Our target was a glutamine amidotransferase type-2 domain-containing protein from Actinomycetota, possibly a single domain of it: MCRLFGWVSDAPISVAQAIGTDLPLLSDLSAIHKDGWGGAFLGANGVIAMEKDTAAAFESDLYKKVIDSTDAPCGMIHLRWATGNYQVCVENTHPFMNGDMAFEHNGGFENASALADLIDPDLLAKREGETDSEWYFLYFQTLLRSTGSVAAAYRELIPVMNDLCPYTSLNSMIVTPDFFYVVSAHNPQRLPDGVEPDYYILSWDQSQGVTSAWSSGVRTREGNILENYHVLQINVATQEAVITPIQ

The starting design was a 68-residue minibinder: RKVYIQAKFRKDGRMVIRQLEIDADDDFDPDDMTIEDLLDELEDSTFVNLGDIDDDWELISVEIVDEN

At the site, the binder's second strand paired with a target strand, backbone to backbone, at target Ile48, Met50 and Lys52. A binder loop lay against target residues Phe41 to Ala44 and a nearby helix, while the binder's first strand formed salt bridges with target Glu91 and Glu128.

All structures and outcomes here were computed, not measured in an experiment. Each mutant was made from the best binder so far, which I'll call the template, and compared with it.

## Position 17

From what the model said, tyrosine in place of binder Ile17 likely had little effect on binding. The ring kept the packing on target Met50 and Met97, touched Lys52 and hydrogen-bonded to Glu128. Binder Met15 and Arg18 lost contacts, perhaps offsetting those gains, and the template stayed.

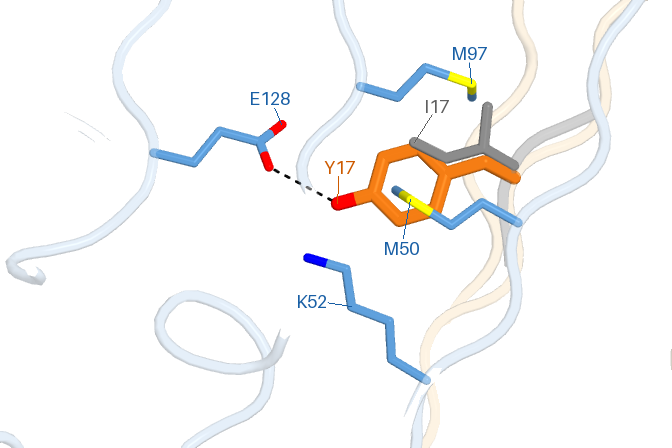
Here is tyrosine (orange) in place of binder Ile17 (gray), with target Met50, Lys52, Met97 and Glu128 in blue. The close-ups each come from a single predicted structure, whose polar contacts are dashed; a bond that most other predictions lack is treated as absent in the text.

## Position 19

With arginine in place of binder Gln19, predicted affinity fell far below the template's. Glutamine had packed against target Val47, Ile48 and Met97 and hydrogen-bonded to the backbone of Ile48 and Gly99. The mutant could not be placed reliably, so I can only suggest that a longer, charged side chain could not replace that amide.

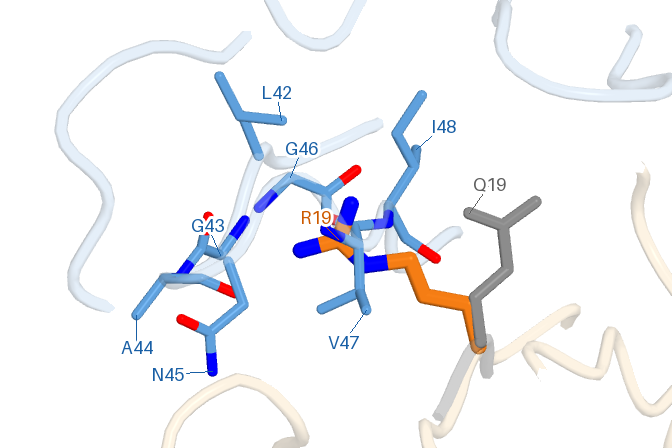
Arginine replaces binder Gln19, overlaid on the template's pose beside target Leu42 through Ile48.

## Positions 15 and 47

The binder received tyrosine in place of Met15 and alanine in place of Phe47. What followed was a large loss of predicted binding, with no dependable pose. Methionine had rested on target Met50, Lys52 and Val90, and phenylalanine had covered a hydrophobic patch including Leu42, Val47 and Ala49. Either mutation could have been responsible.

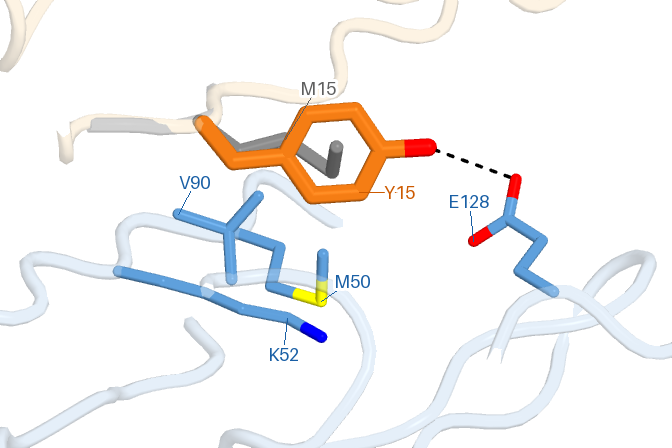
Tyrosine replaces binder Met15 near target Met50, Lys52, Val90 and Glu128.

## Positions 15 and 18

Swapped into the template, glutamate in place of Met15 and lysine in place of Arg18 impaired modelled binding. Glutamate formed a salt bridge with target Lys52 but sat near the like charge of Glu128. Lysine kept the bridge to target Glu51 without arginine's contacts to Ala49 and Met50. The pose shifted, and binder Gln19 lost its side-chain hydrogen bonds.

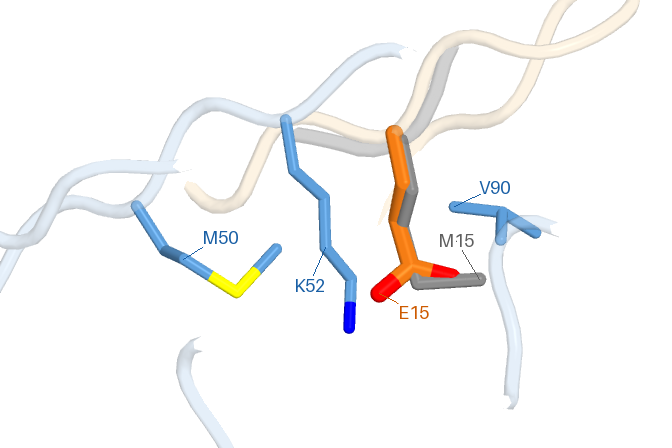
Glutamate replaces binder Met15 beside target Met50, Lys52 and Val90.

## Positions 49 and 65

As for histidine in place of Asn49 and tryptophan in place of Val65, the binder was predicted to bind about as well as before. Histidine gave up the contact with target Ser69, and tryptophan, for all its bulk, only lay against target Gly99 as valine had. The starting design remained the template.

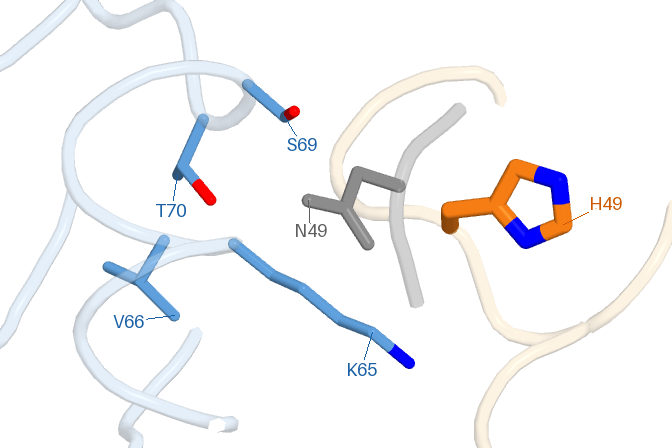
Histidine replaces binder Asn49 near target Lys65, Val66, Ser69 and Thr70.

## Positions 46 and 48

According to the model, aspartate in place of binder Thr46 and glutamine in place of Val48 likely enhanced binding. Threonine had simply touched target Ala44, whereas aspartate also hydrogen-bonded to its backbone. Binder position 48 had no steady target contact before or after. The new bond was a plausible cause, though neither mutation was tested alone. Both entered the template.

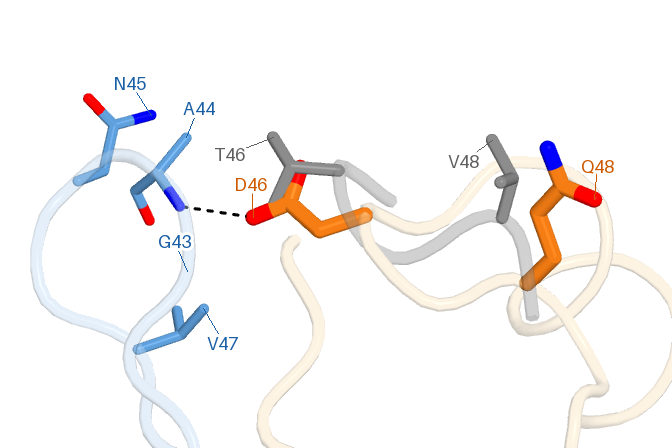
Aspartate and glutamine replace binder Thr46 and Val48 near target Gly43, Ala44 and Asn45.

## Position 16

With alanine in place of binder Val16, computed affinity rose above the template's. Valine had leaned on target Glu51, which alanine only grazed. Binder Arg18 regained a hydrogen bond to the backbone of target Met50, lost in the previous step, and binder Phe47 rearranged its packing. Perhaps the smaller side chain let the strands settle together. Alanine was carried forward.

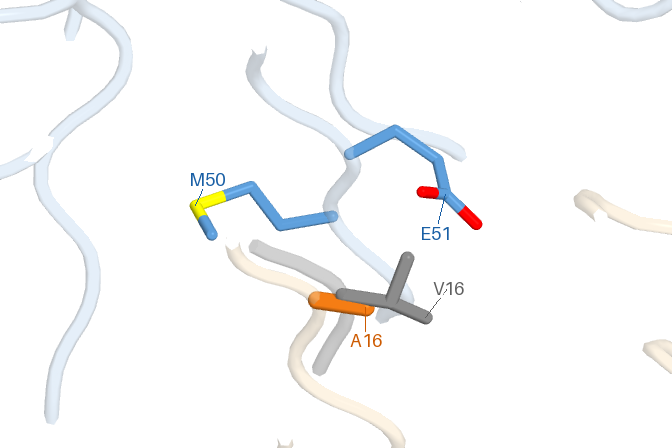
Alanine replaces binder Val16 opposite target Met50 and Glu51.

## Position 10

The binder next took lysine in place of Arg10, with no net effect on predicted binding. Both positive side chains formed the salt bridge with target Glu91, which probably made them interchangeable. The template kept arginine.

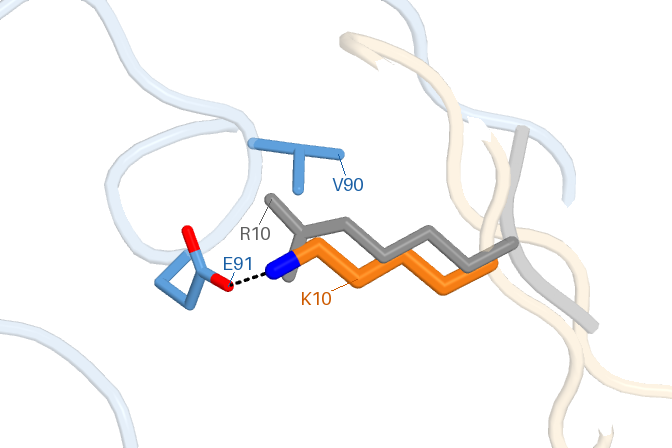
Lysine replaces binder Arg10 beside target Val90 and Glu91.

## Positions 16 and 46

Put into the template, arginine in place of Ala16 and asparagine in place of Asp46 weakened predicted binding. Arginine gained a salt bridge with target Glu51, but asparagine lost the contact with target Gly43 and the hydrogen bond to Ala44. That loss, or renewed bulk at position 16, may have outweighed the charge pairing.

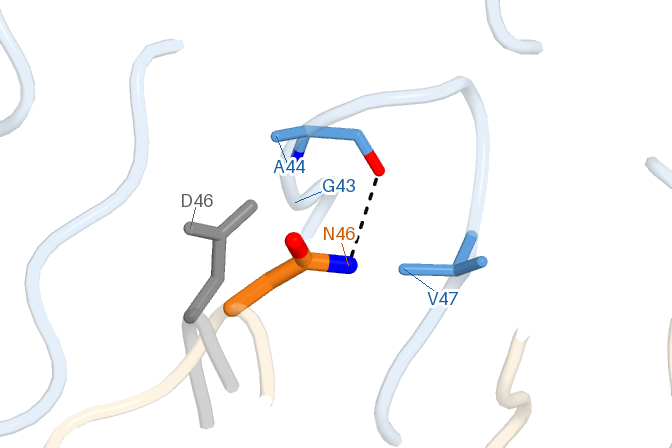
Asparagine replaces binder Asp46 near target Gly43, Ala44 and Val47.

## Positions 10 and 17

Given methionine in place of Arg10 and phenylalanine in place of Ile17, the binder ended up about level in modelled binding. The salt bridge with target Glu91 disappeared, while phenylalanine preserved the packing on target Met50 and Met97. Either that bridge mattered little or other contacts compensated. Neither mutation was kept.

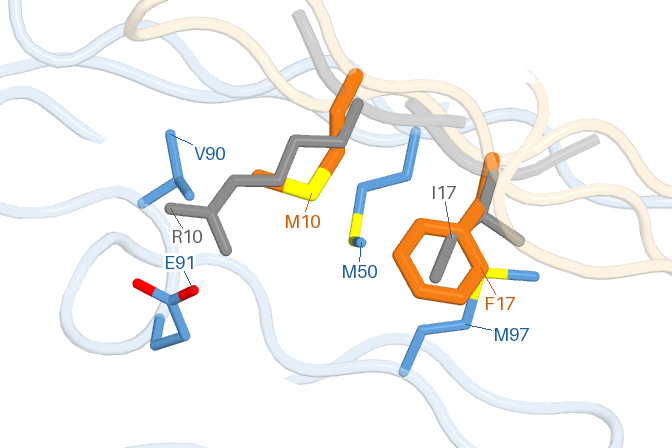
Methionine and phenylalanine replace binder Arg10 and Ile17 near target Met50, Val90, Glu91 and Met97.

## Position 15

By the model's account, asparagine in place of binder Met15 likely diminished binding sharply. It still touched target Val90, but lost both the packing and the backbone hydrogen bond with Lys52. A short polar side chain seemed unable to support the strand pairing as methionine had.

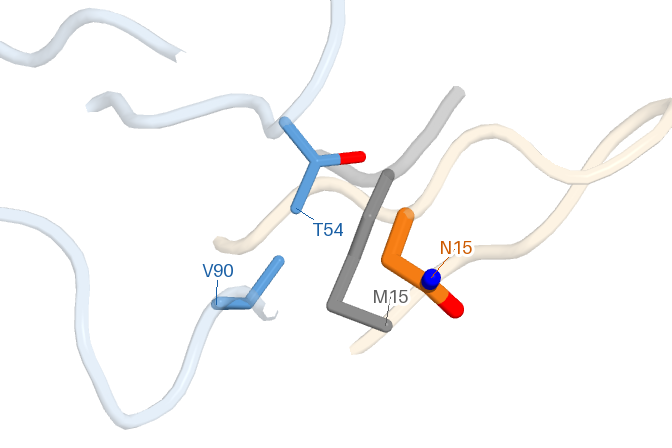
Asparagine replaces binder Met15 near target Thr54 and Val90, with the template overlaid on the new pose.

## Positions 16 and 17

With proline in place of binder Ala16 and leucine in place of Ile17, expected affinity decreased. Contacts at both positions were essentially unchanged, so they offered no explanation, though binder Asp46 lost its packing on target Gly43 and Ala44. Proline lacks a backbone NH and may have strained the strand.

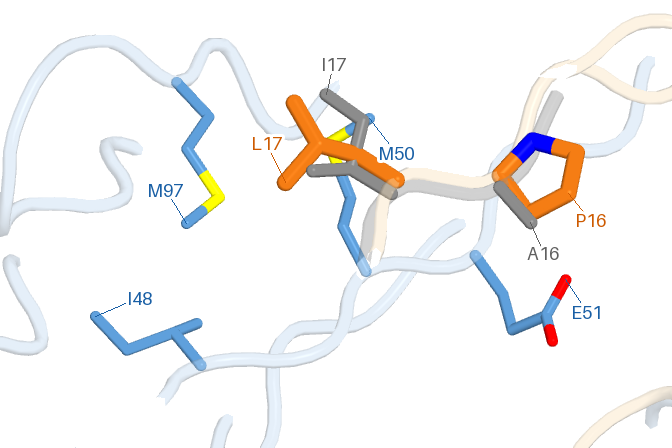
Proline and leucine replace binder Ala16 and Ile17 near target Ile48, Met50, Glu51 and Met97.

## Position 51

The binder was given histidine in place of Gly51, and the predicted result was weaker binding. Glycine's backbone had hydrogen-bonded to target Lys65, which histidine merely brushed. Although binder Asn49 gained a bond to target Ser69, the loop may have needed glycine's backbone freedom.

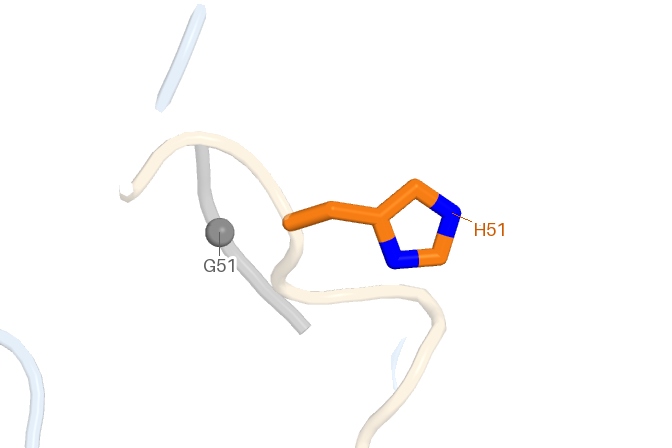
Histidine replaces binder Gly51, with the template overlaid on the new pose.

## Positions 14 and 47

Introduced into the template, glutamate in place of Arg14 and tyrosine in place of Phe47 severely impaired computed binding. At position 14, a salt bridge with target Asp53 became a meeting of like charges. Tyrosine retained only target Ala49 from the hydrophobic patch, and neighbouring binder Asp46 lost its hold. Repulsion and a poorly accommodated hydroxyl were both plausible causes.

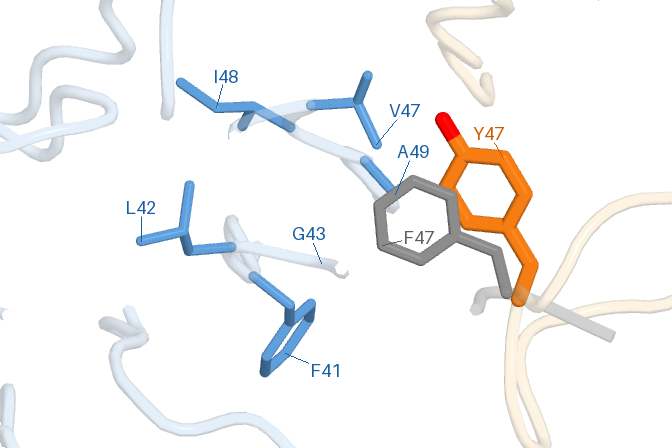
Tyrosine replaces binder Phe47 near target Phe41 to Gly43 and Val47 to Ala49.

## Positions 13 and 21

As for asparagine in place of Gly13 and valine in place of Glu21, the binder was predicted to bind far worse. Asparagine made hydrogen bonds to target Asp53 and Thr54, but valine lost glutamate's bond to Asn45. Binder Gln19 also lost its side-chain bonds to target Ile48 and Gly99, suggesting a disturbance along the strand.

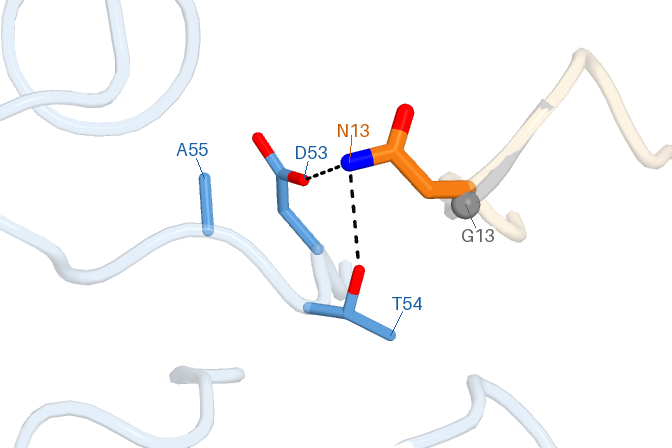
Asparagine replaces binder Gly13 beside target Asp53, Thr54 and Ala55.

## Positions 15 and 17

From what the model said, isoleucine in place of binder Met15 and glutamate in place of Ile17 likely diminished binding greatly. No trustworthy pose emerged. Glutamate would have brought a charge against the nonpolar target Met50 and Met97, and branched isoleucine may have fitted poorly by Lys52 and Val90.

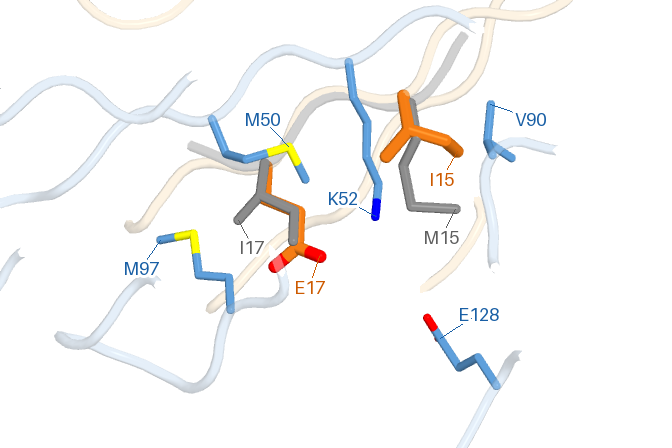
Isoleucine and glutamate replace binder Met15 and Ile17 near target Met50, Lys52, Val90 and Met97.

## Positions 18 and 66

With tyrosine in place of binder Arg18 and arginine in place of Asp66, predicted affinity increased over the template's. Tyrosine packed against target Ala49 and Glu51, exchanging the salt bridge with Glu51 for a hydrogen bond. Binder Arg66 bonded to the backbone of target Asn45, where aspartate had made no steady contact. Either could have helped, and both were kept.

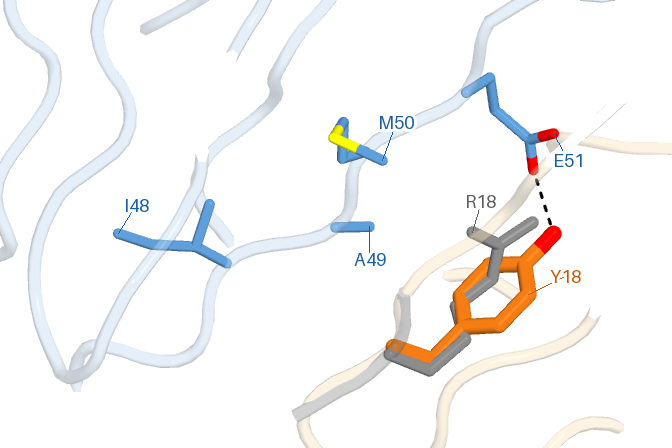
Tyrosine replaces binder Arg18 opposite target Ile48 through Glu51.

## What the predictions favored

That mutant was the best overall, with predicted binding far better than at the start. It carried Ala16, Tyr18, Asp46, Gln48 and Arg66, and its sequence was: RKVYIQAKFRKDGRMAIYQLEIDADDDFDPDDMTIEDLLDELEDSDFQNLGDIDDDWELISVEIVREN

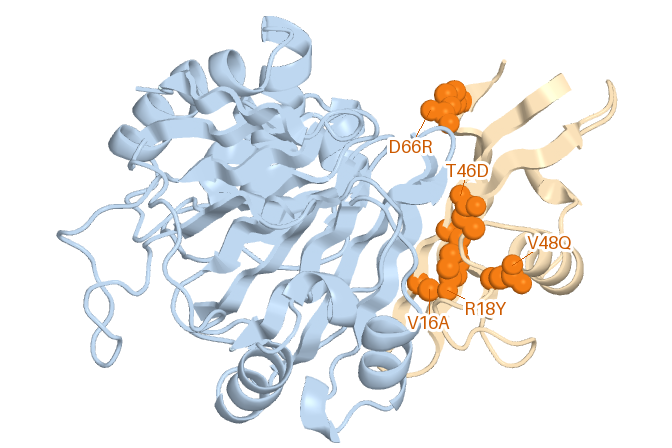
The whole complex shows the target in pale blue, the binder in pale orange and the mutated side chains as orange spheres.

So what did this target want? The predictions favored a binder strand paired along target Ile48 to Thr54. On that strand, they preferred flexible, nonpolar methionine at 15 and glutamine at 19, whose amide reached the target's backbone. Position 17 suited a hydrophobic or aromatic side chain against target Met50 and Met97, and 16 suited small alanine. The best binder also kept Gly13, Arg14 and Glu21 and placed Tyr18 by target Glu51, though these were tested only in paired mutations.

In the binder's loop, the predictions favored Phe47 on the hydrophobic patch, Asp46 accepting a hydrogen bond from target Ala44, and glycine at 51. They argued against polar residues at 15, arginine at 19 and histidine at 51. Less directly, they discouraged proline or arginine at 16, negative charge at 14 or 17, and alanine or tyrosine at 47. An added salt bridge or hydrogen bond did not ensure better predicted binding when existing bonds to the target's backbone were lost.